The starting design was a 118-residue nanobody set against a Dabb family protein from a Saprospiraceae bacterium, lying mainly along a helical stretch of the target's surface.

Target sequence: MNRRLFNSLGFTSLLAPMTGFNISLESKDPKQMKDIFIHHVFVWLKNPESESDLSQLIEGLQGLTKIKSIKSYHLGVPAATKRDVIDATYAVSWLTIFANSADEQAYQIDQIHLDFIKNYKHLWSKIVVYDSIDHE

Starting nanobody: EVQLVESGGGLVQPGGSLRLSCAASGYALSTLIVGWYRQAPGKGREFVAAILLGGETLYADSVKGRFTISRDNSKNTVYLQMNSLRAEDTAVYYCAAVDPRIPGDFYWGQGTQVTVSS

Predicted structure:
């Protein structure tokens, strides 16, 4: 019993519609990120009311985006949401995504990262880091 | 507190070899990400090589195939074997370490001079 399998439109084989090519057996959920290492950093400023210190921290973090091992990133500030479970006391949320642990380690030792720590660490009072991988 | 001491620098002719050592006290180097950096006169500090927690190694393009980083946990020491040395390898070489359990801290040695000259 043979079943035809079809690839998504964005895959390969654009020149062979309705051929007997094998589709990928990998099921993709477009909402799911997989095979990644997430390094998520929350930063508290020594002077949380200083707009200048916040701007300097953001400038420094923007410089980190040049590091080649970063797969994707998000640089954020607390959203204007209020519920008992929301911790909005941090100044900046720095989310980085890597292909694996080795790429995150390469990020930490990158010269750009070393220079960032040296030049900007005086701005923060506290850092919290959450590292995570796929649950499977 | 991590203390790093580099050794093995010196004067060598082009094409020669040196082995640098980075010995640590205060921490087991097996728990740290360890790297070598160098700074030539009038230049910024540049990455040379690193050994990651899982044992994977990274190299700057300028040294690939000539330099080898390794770790001996029994001696709490990281080595940089430098072969086929060139004049442009002349620099102060620094060992550096990152403890992934302690955010923001980077530990540096004081450096060892490598001079490649005929």
């Amino acid at each position: 019993m043979n079943r035809r399998l079809f690839n998504s439109l964005g895959f390969t084989s654009l020149l062979a519609p309705m051929t007997g090519f094998n589709i990928s057996l990998e099921s993709k959920d477009p909402k799911q990120m997989k095979d990644i290492f997430i390094h998520h950093v929350f930063v508290w400023l020594k002077n949380p009311e200083s707009e200048s210190d916040l701007s300097q921290l953001i400038e420094g973090l923007q410089g980190l985006t040049k590091i080649k091992s970063i797969k994707s990133y998000h640089l954020g500030v607390p959203a204007a949401t209020k519920r008992d479970v929301i911790d909005a006391t941090y100044a900046v949320s720095w989310l980085t995504i890597f292909a694996n642990s080795a790429d995150e380690q390469a990020y930490q030792i990158d010269q750009i990262h070393l220079d960032f720590i040296k030049n900007y660490k005086h701005l923060w009072s506290k850092i919290v880091v959450y590292d995570s991988i796929d649950h499977e | 507190e991590v203390q790093l001491v580099e050794s093995g620098g010196g004067l060598v002719q082009p094409g020669g070899s040196l082995r640098l050592s980075c010995a640590a006290s205060g921490y087991a180097l097996s728990t740290l990400i360890v790297g070598w950096y160098r700074q030539a006169p009038g230049k910024g500090r540049e990455f040379v090589a690193a050994i990651l927690l899982g044992g994977e190694t990274l190299y700057a393009d300028s040294v690939k195939g000539r330099f080898t980083i390794s770790r001996d946990n029994s001696k709490n020491t990281v080595y940089l074997q430098m072969n086929s040395l060139r004049a442009e390898d002349t620099a102060v070489y620094y060992c550096a370490a990152v403890d992934p359990r302690i955010p923001g801290d980077f530990y540096w040695g004081q450096g060892t001079q490598v001079t490649v000259s005929s």

Residues are numbered sequentially along each chain, without an antibody numbering scheme. Target I109 sat at the centre of the interface, surrounded by binder I33, F47, A50 and F106, with its backbone hydrogen-bonded to binder Y37. On one side, the binder's CDR2 loop covered target A102, Q105 and A106. On the other, binder Y37, F106 and W108 met target L114, while P103 in the CDR3 loop reached target I127. All structures and outcomes here were computed, by predicting each complex and assessing its interface, and none was measured.

## Trial 1: F106G

With F106G in the binder, the complex was predicted to form far more readily. The CDR3 phenylalanine had rested on target I109 and L114, whereas glycine only grazed L114 and I117. Binder F47 also left target I109, but framework residues Y37 and R45 settled against target Q111, with Y37 hydrogen-bonding to its backbone. The ring had probably been holding the framework away from the target. The mutation was carried forward.

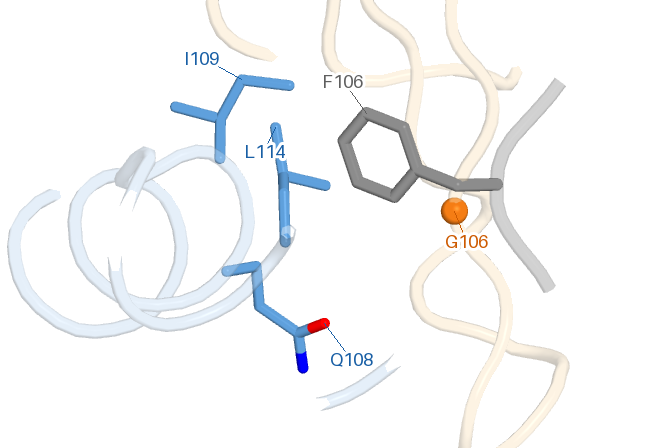
F106G near target Q108, I109 and L114, with the old side chain gray, the new one orange and target residues blue. Only one of the repeated predictions is pictured each time, with dashes for its possible hydrogen bonds; a bond that most other predictions lack is treated as absent in the text.

## Trial 2: V98M

As a result of V98M, predicted affinity was lost, so valine stayed. In CDR3 it had lain against target Q108 and I109, and methionine exchanged Q108 for L114. Binder Y37 lost its hold on target Q111, and binder P103 left target V129, suggesting that the longer side chain disturbed how the nanobody sat.

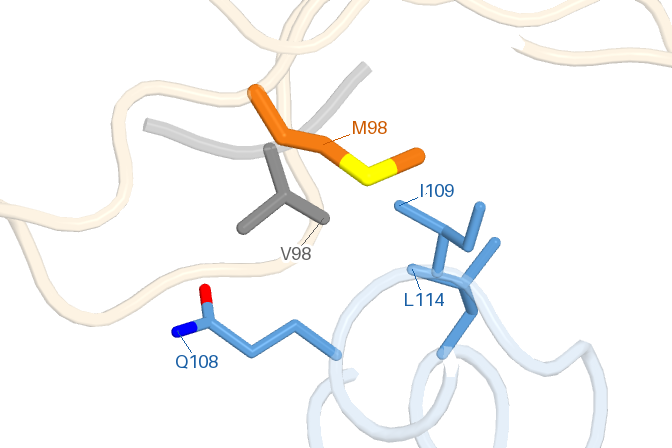
V98M with target Q108, I109 and L114.

## Trial 3: A50V

Introduced into CDR2, A50V severely impaired modelled binding and was dropped. Alanine had only brushed target I109. Valine packed against it, but binder L58 came away from target A106. A side chain branching so near the backbone may have fitted awkwardly, although the contacts hardly explain so large a loss.

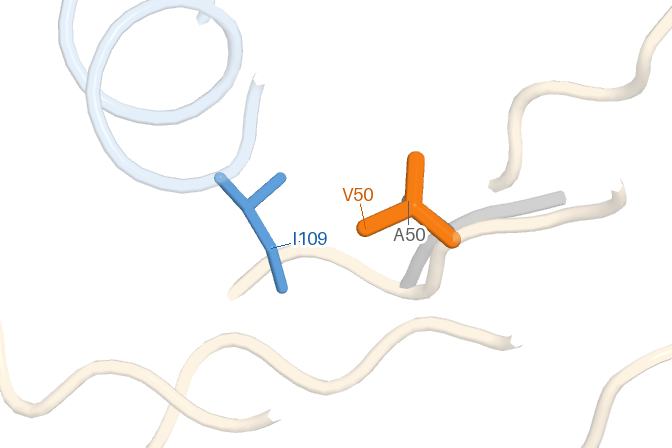
A50V beside target I109.

## Trial 4: D105V

The D105V variant's predicted affinity sank below that of the best design so far, and it was set aside. Both side chains at this CDR3 position merely skimmed target I117, so the contacts offer no explanation. Losing a negative charge in the neighbourhood of target K121 is one possibility.

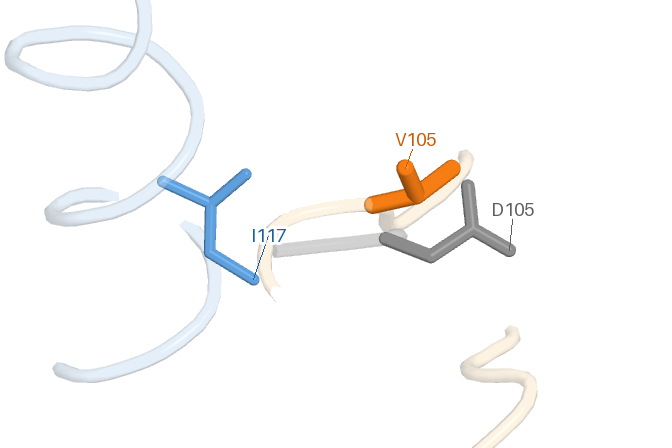
D105V beside target I117.

## Trial 5: P100K and I102R

With P100K and I102R in CDR3, the complex was expected to form more readily. Proline had scarcely reached target Q108, whereas lysine formed salt bridges with target E104 and D131, placing a positive charge by an acidic pair. Binder position 102 made no lasting contact before or after. Lysine was thus the likelier contributor, though the mutations were not tested separately. Both were kept.

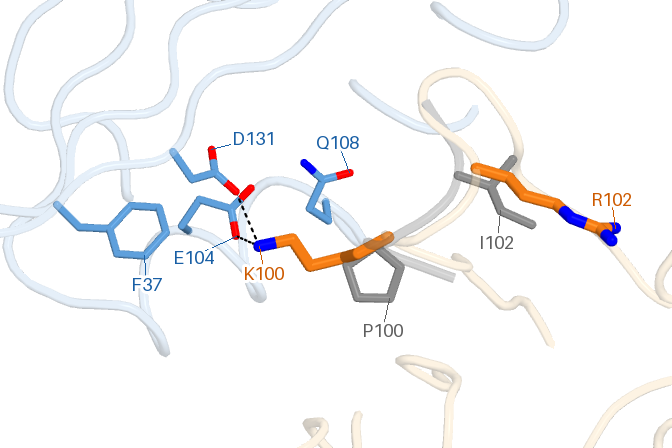
P100K and I102R with target F37, E104, Q108 and D131.

## Trial 6: A28P, T31G, L52F and D105E

Together, A28P, T31G, L52F and D105E brought a gain in computed affinity, and all were carried forward. In CDR2, the broader phenylalanine retained target A102 and Q105 and added A106, which binder L58 gave up. In CDR3, glutamate formed a salt bridge with target K121, where aspartate had only grazed I117. Neither CDR1 position, 28 or 31, touched the target steadily. The gain cannot be assigned to any one mutation.

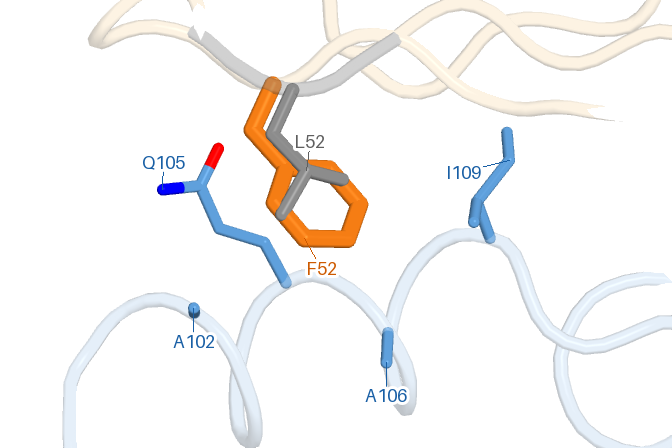
L52F with target A102, Q105, A106 and I109.

## Trial 7: F52Y and L53Y

When introduced into CDR2, F52Y and L53Y greatly impaired predicted binding, and neither was retained. Binder Y52 kept the phenylalanine's packing and added a hydrogen bond to the backbone of target A106. Binder Y53 met target Q105 just as leucine had. These contacts do not account for the loss, and the extra hydrogen bond was no guarantee of improvement.

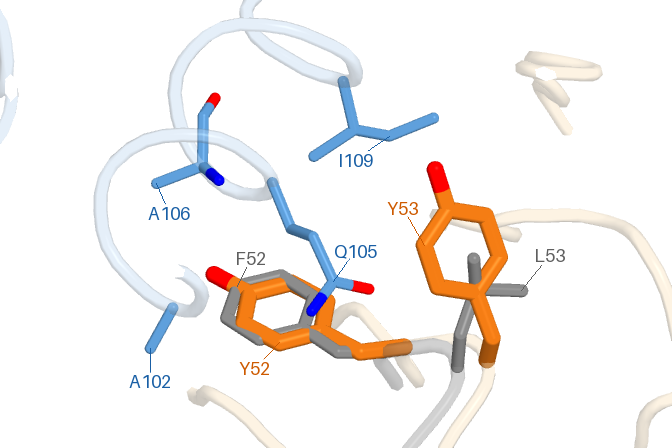
F52Y and L53Y with target A102, Q105, A106 and I109.

## Trial 8: G35R

The G35R variant's computed affinity fell far below that of the best design so far. The CDR1 glycine had lain just within reach of target I109, and with arginine there, the nanobody could not be placed reliably. There was probably no room for a long, charged side chain beside that hydrophobic residue. Glycine stayed.

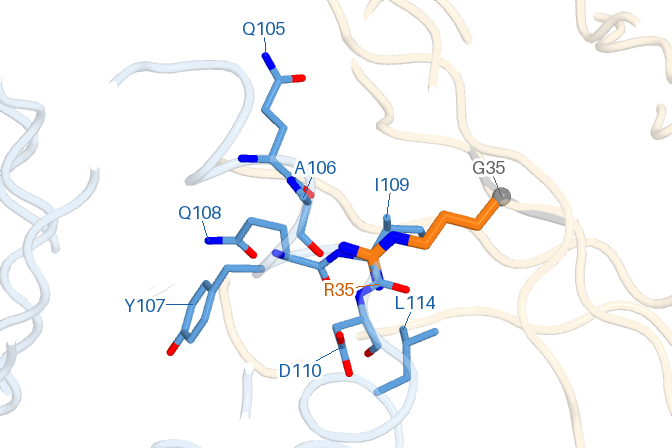
G35R laid onto the earlier design's pose, with target Q105 through D110 and L114.

## Trial 9: A96M and P103M

With A96M and P103M in CDR3, the complex was predicted to form much less readily, and the pair was discarded. Binder M96 pressed on target I109, which alanine had barely reached, while binder M103 kept target I127 but traded V129 for W124. Although binder F47 and F52 gained contact with target I109, binder Y37 lost target Q111 and binder V98 lost target Q108. The added bulk seems to have shifted the interface.

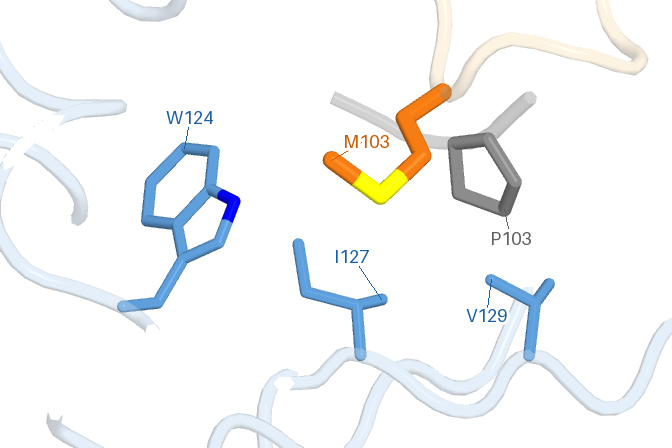
P103M with target W124, I127 and V129.

## Trial 10: P103V

As a result of P103V, modelled affinity declined, and proline remained. It had covered both I127 and V129 on a target strand, while valine held only I127. A new contact between binder V98 and target L114 did not compensate. Proline's compact ring may both fit this hydrophobic patch and hold CDR3 in shape.

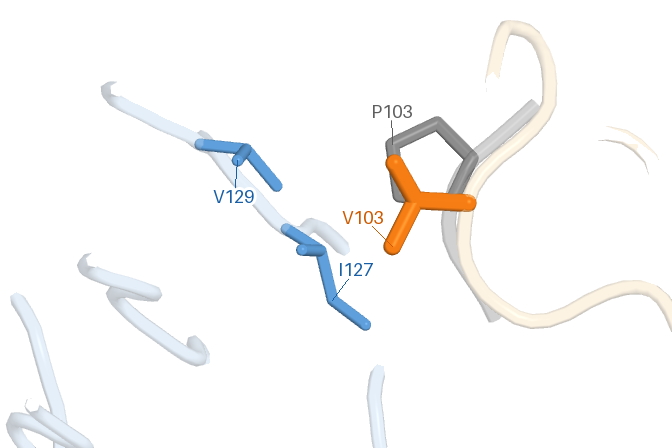
P103V with target I127 and V129.

## Trial 11: K100F and E105D

Introduced together, K100F and E105D sharply weakened predicted binding and were not kept. Phenylalanine gave up the salt bridges to target E104 and D131 and found no steady contact in return. Binder D105 still paired with target K121. This pointed to the missing lysine as the main cost, though the shorter acid could have contributed.

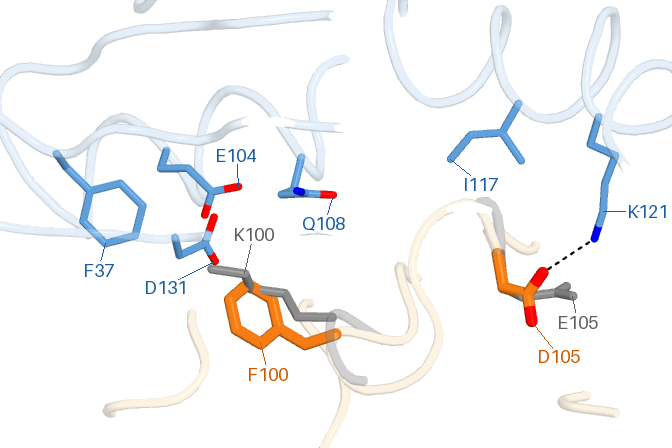
K100F and E105D with target residues including E104, K121 and D131.

## Trial 12: E105Q

The E105Q variant's expected affinity dropped below that of the best design so far, so glutamate stayed. Glutamine has nearly the same size but no charge, and the salt bridge to target K121 gave way to a glancing contact with I117. This comparison suggested that the negative charge itself mattered.

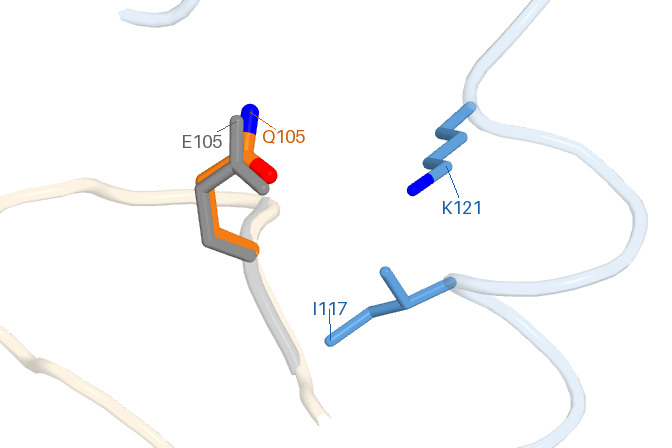
E105Q with target I117 and K121.

## Trial 13: F52Y, P103S, G104A and G106L

With F52Y, P103S, G104A and G106L, the complex was expected to form far less readily, and all were dropped. No dependable binding arrangement emerged, so new contacts could not be read. The mutations altered the ring facing target A106, removed the proline on target I127 and V129, and enlarged glycines near target I117. Crowding beneath CDR3 was plausible, but no single mutation could be blamed.

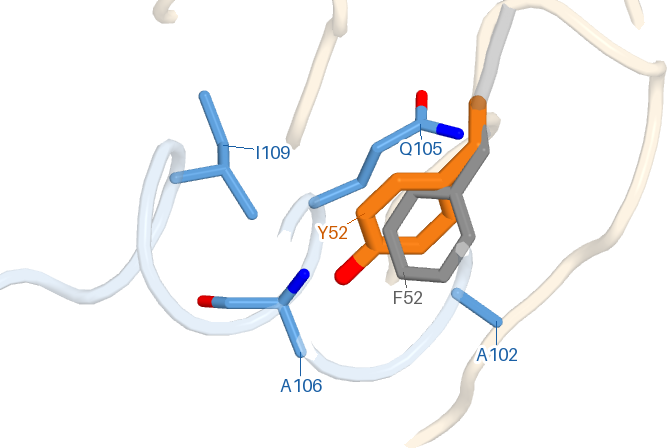
F52Y laid onto the earlier design's pose, with target A102, Q105, A106 and I109.

## Trial 14: A96Y

A96Y caused a large loss of predicted affinity, and alanine was retained. Tyrosine packed against target I109 and L114, which alanine had only skimmed, but binder V98 lost target Q108 and I109. As with methionine here, a larger residue apparently made its own contacts at a neighbour's expense.

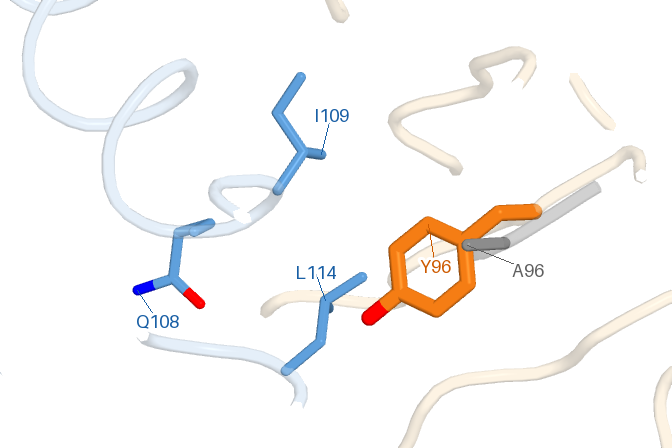
A96Y with target Q108, I109 and L114.

## Trial 15: E56I and A97Y

When introduced into the binder, E56I and A97Y impaired computed binding, and neither was kept. Position 56 in CDR2 still only brushed target A102, as did position 97 in CDR3 with target I109 and L114. Contacts appeared elsewhere, including a hydrogen bond from binder Y107 to target K121, which left the decline unexplained.

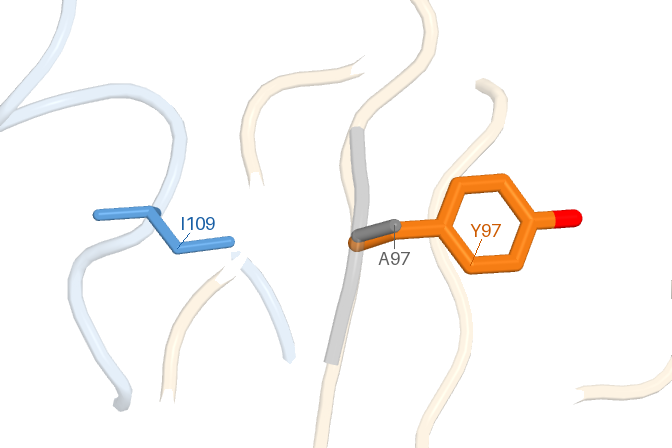
A97Y beside target I109.

## Trial 16: I33V and V34A

The variant carrying I33V and V34A fell below the best design so far in predicted affinity and was set aside. Shortening the CDR1 isoleucine preserved contact with target Q105 and I109 but lost Q108, while binder position 34 remained marginal to the interface. Binder V98 and K100 picked up target L114 and Q108, respectively. The cost may have come from looser packing at the interface or within the nanobody's own core.

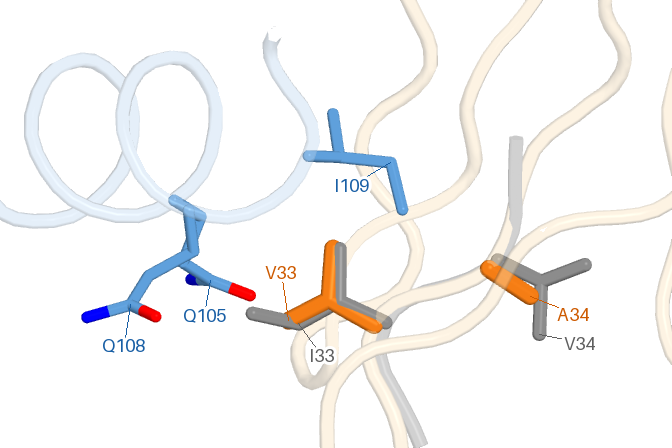
I33V and V34A with target Q105, Q108 and I109.

## Trial 17: A50Y

With A50Y, the complex was predicted to form about as readily as before, and alanine stayed. Tyrosine lay against target A106 and I109, gaining contact without a clear benefit. Since this large ring was tolerated, valine's poor showing here more likely reflected its branched shape than its size.

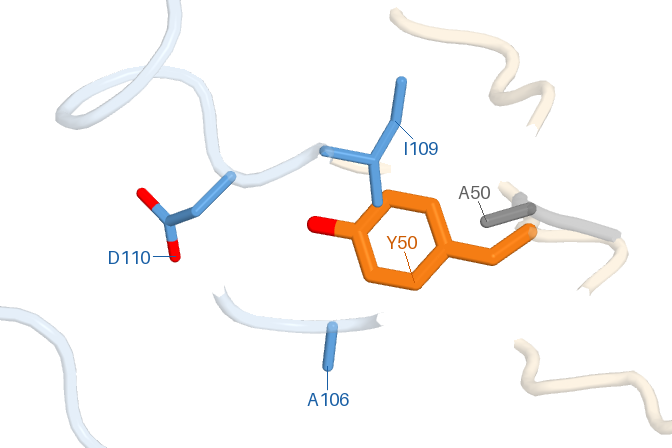
A50Y with target A106, I109 and D110.

## The best design and what the target wants

The best design overall came from trial 6 and carried A28P, T31G, L52F, P100K, I102R, D105E and F106G. It was predicted to bind far better than the starting nanobody, with a confidently modelled interface.

Final nanobody: EVQLVESGGGLVQPGGSLRLSCAASGYPLSGLIVGWYRQAPGKGREFVAAIFLGGETLYADSVKGRFTISRDNSKNTVYLQMNSLRAEDTAVYYCAAVDKRRPGEGYWGQGTQVTVSS

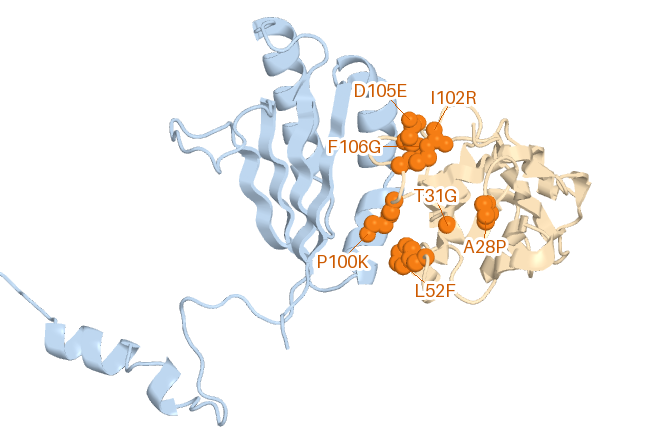
The whole final complex, with the target pale blue, the binder pale orange and side chains that differ from the start as orange spheres.

The predictions favored a close fit around target Q105, Q108 and I109, supplied by medium-sized hydrophobic side chains at binder I33 and V98. Beside them, binder F52 covered target A102, Q105 and A106, and the backbone of binder L53 hydrogen-bonded to target Q105. The framework mattered too, with Y37 and R45 holding target Q111 and W108 resting on target L114. Glycine at binder 106 appeared to allow that approach.

Around this centre, the predictions favored complementary chemistry: a positive charge at binder 100 for target E104 and D131, a negative charge at binder 105 for target K121, and proline at binder 103 for target I127 and V129.

They disfavored removing those charges, placing bulky residues at binder 35, 96 or 106, lengthening V98 to methionine, putting valine at 50, or pairing tyrosines at 52 and 53. Extra packing on target I109 did not by itself improve predicted binding, and the largest gain came from removing a side chain that touched it.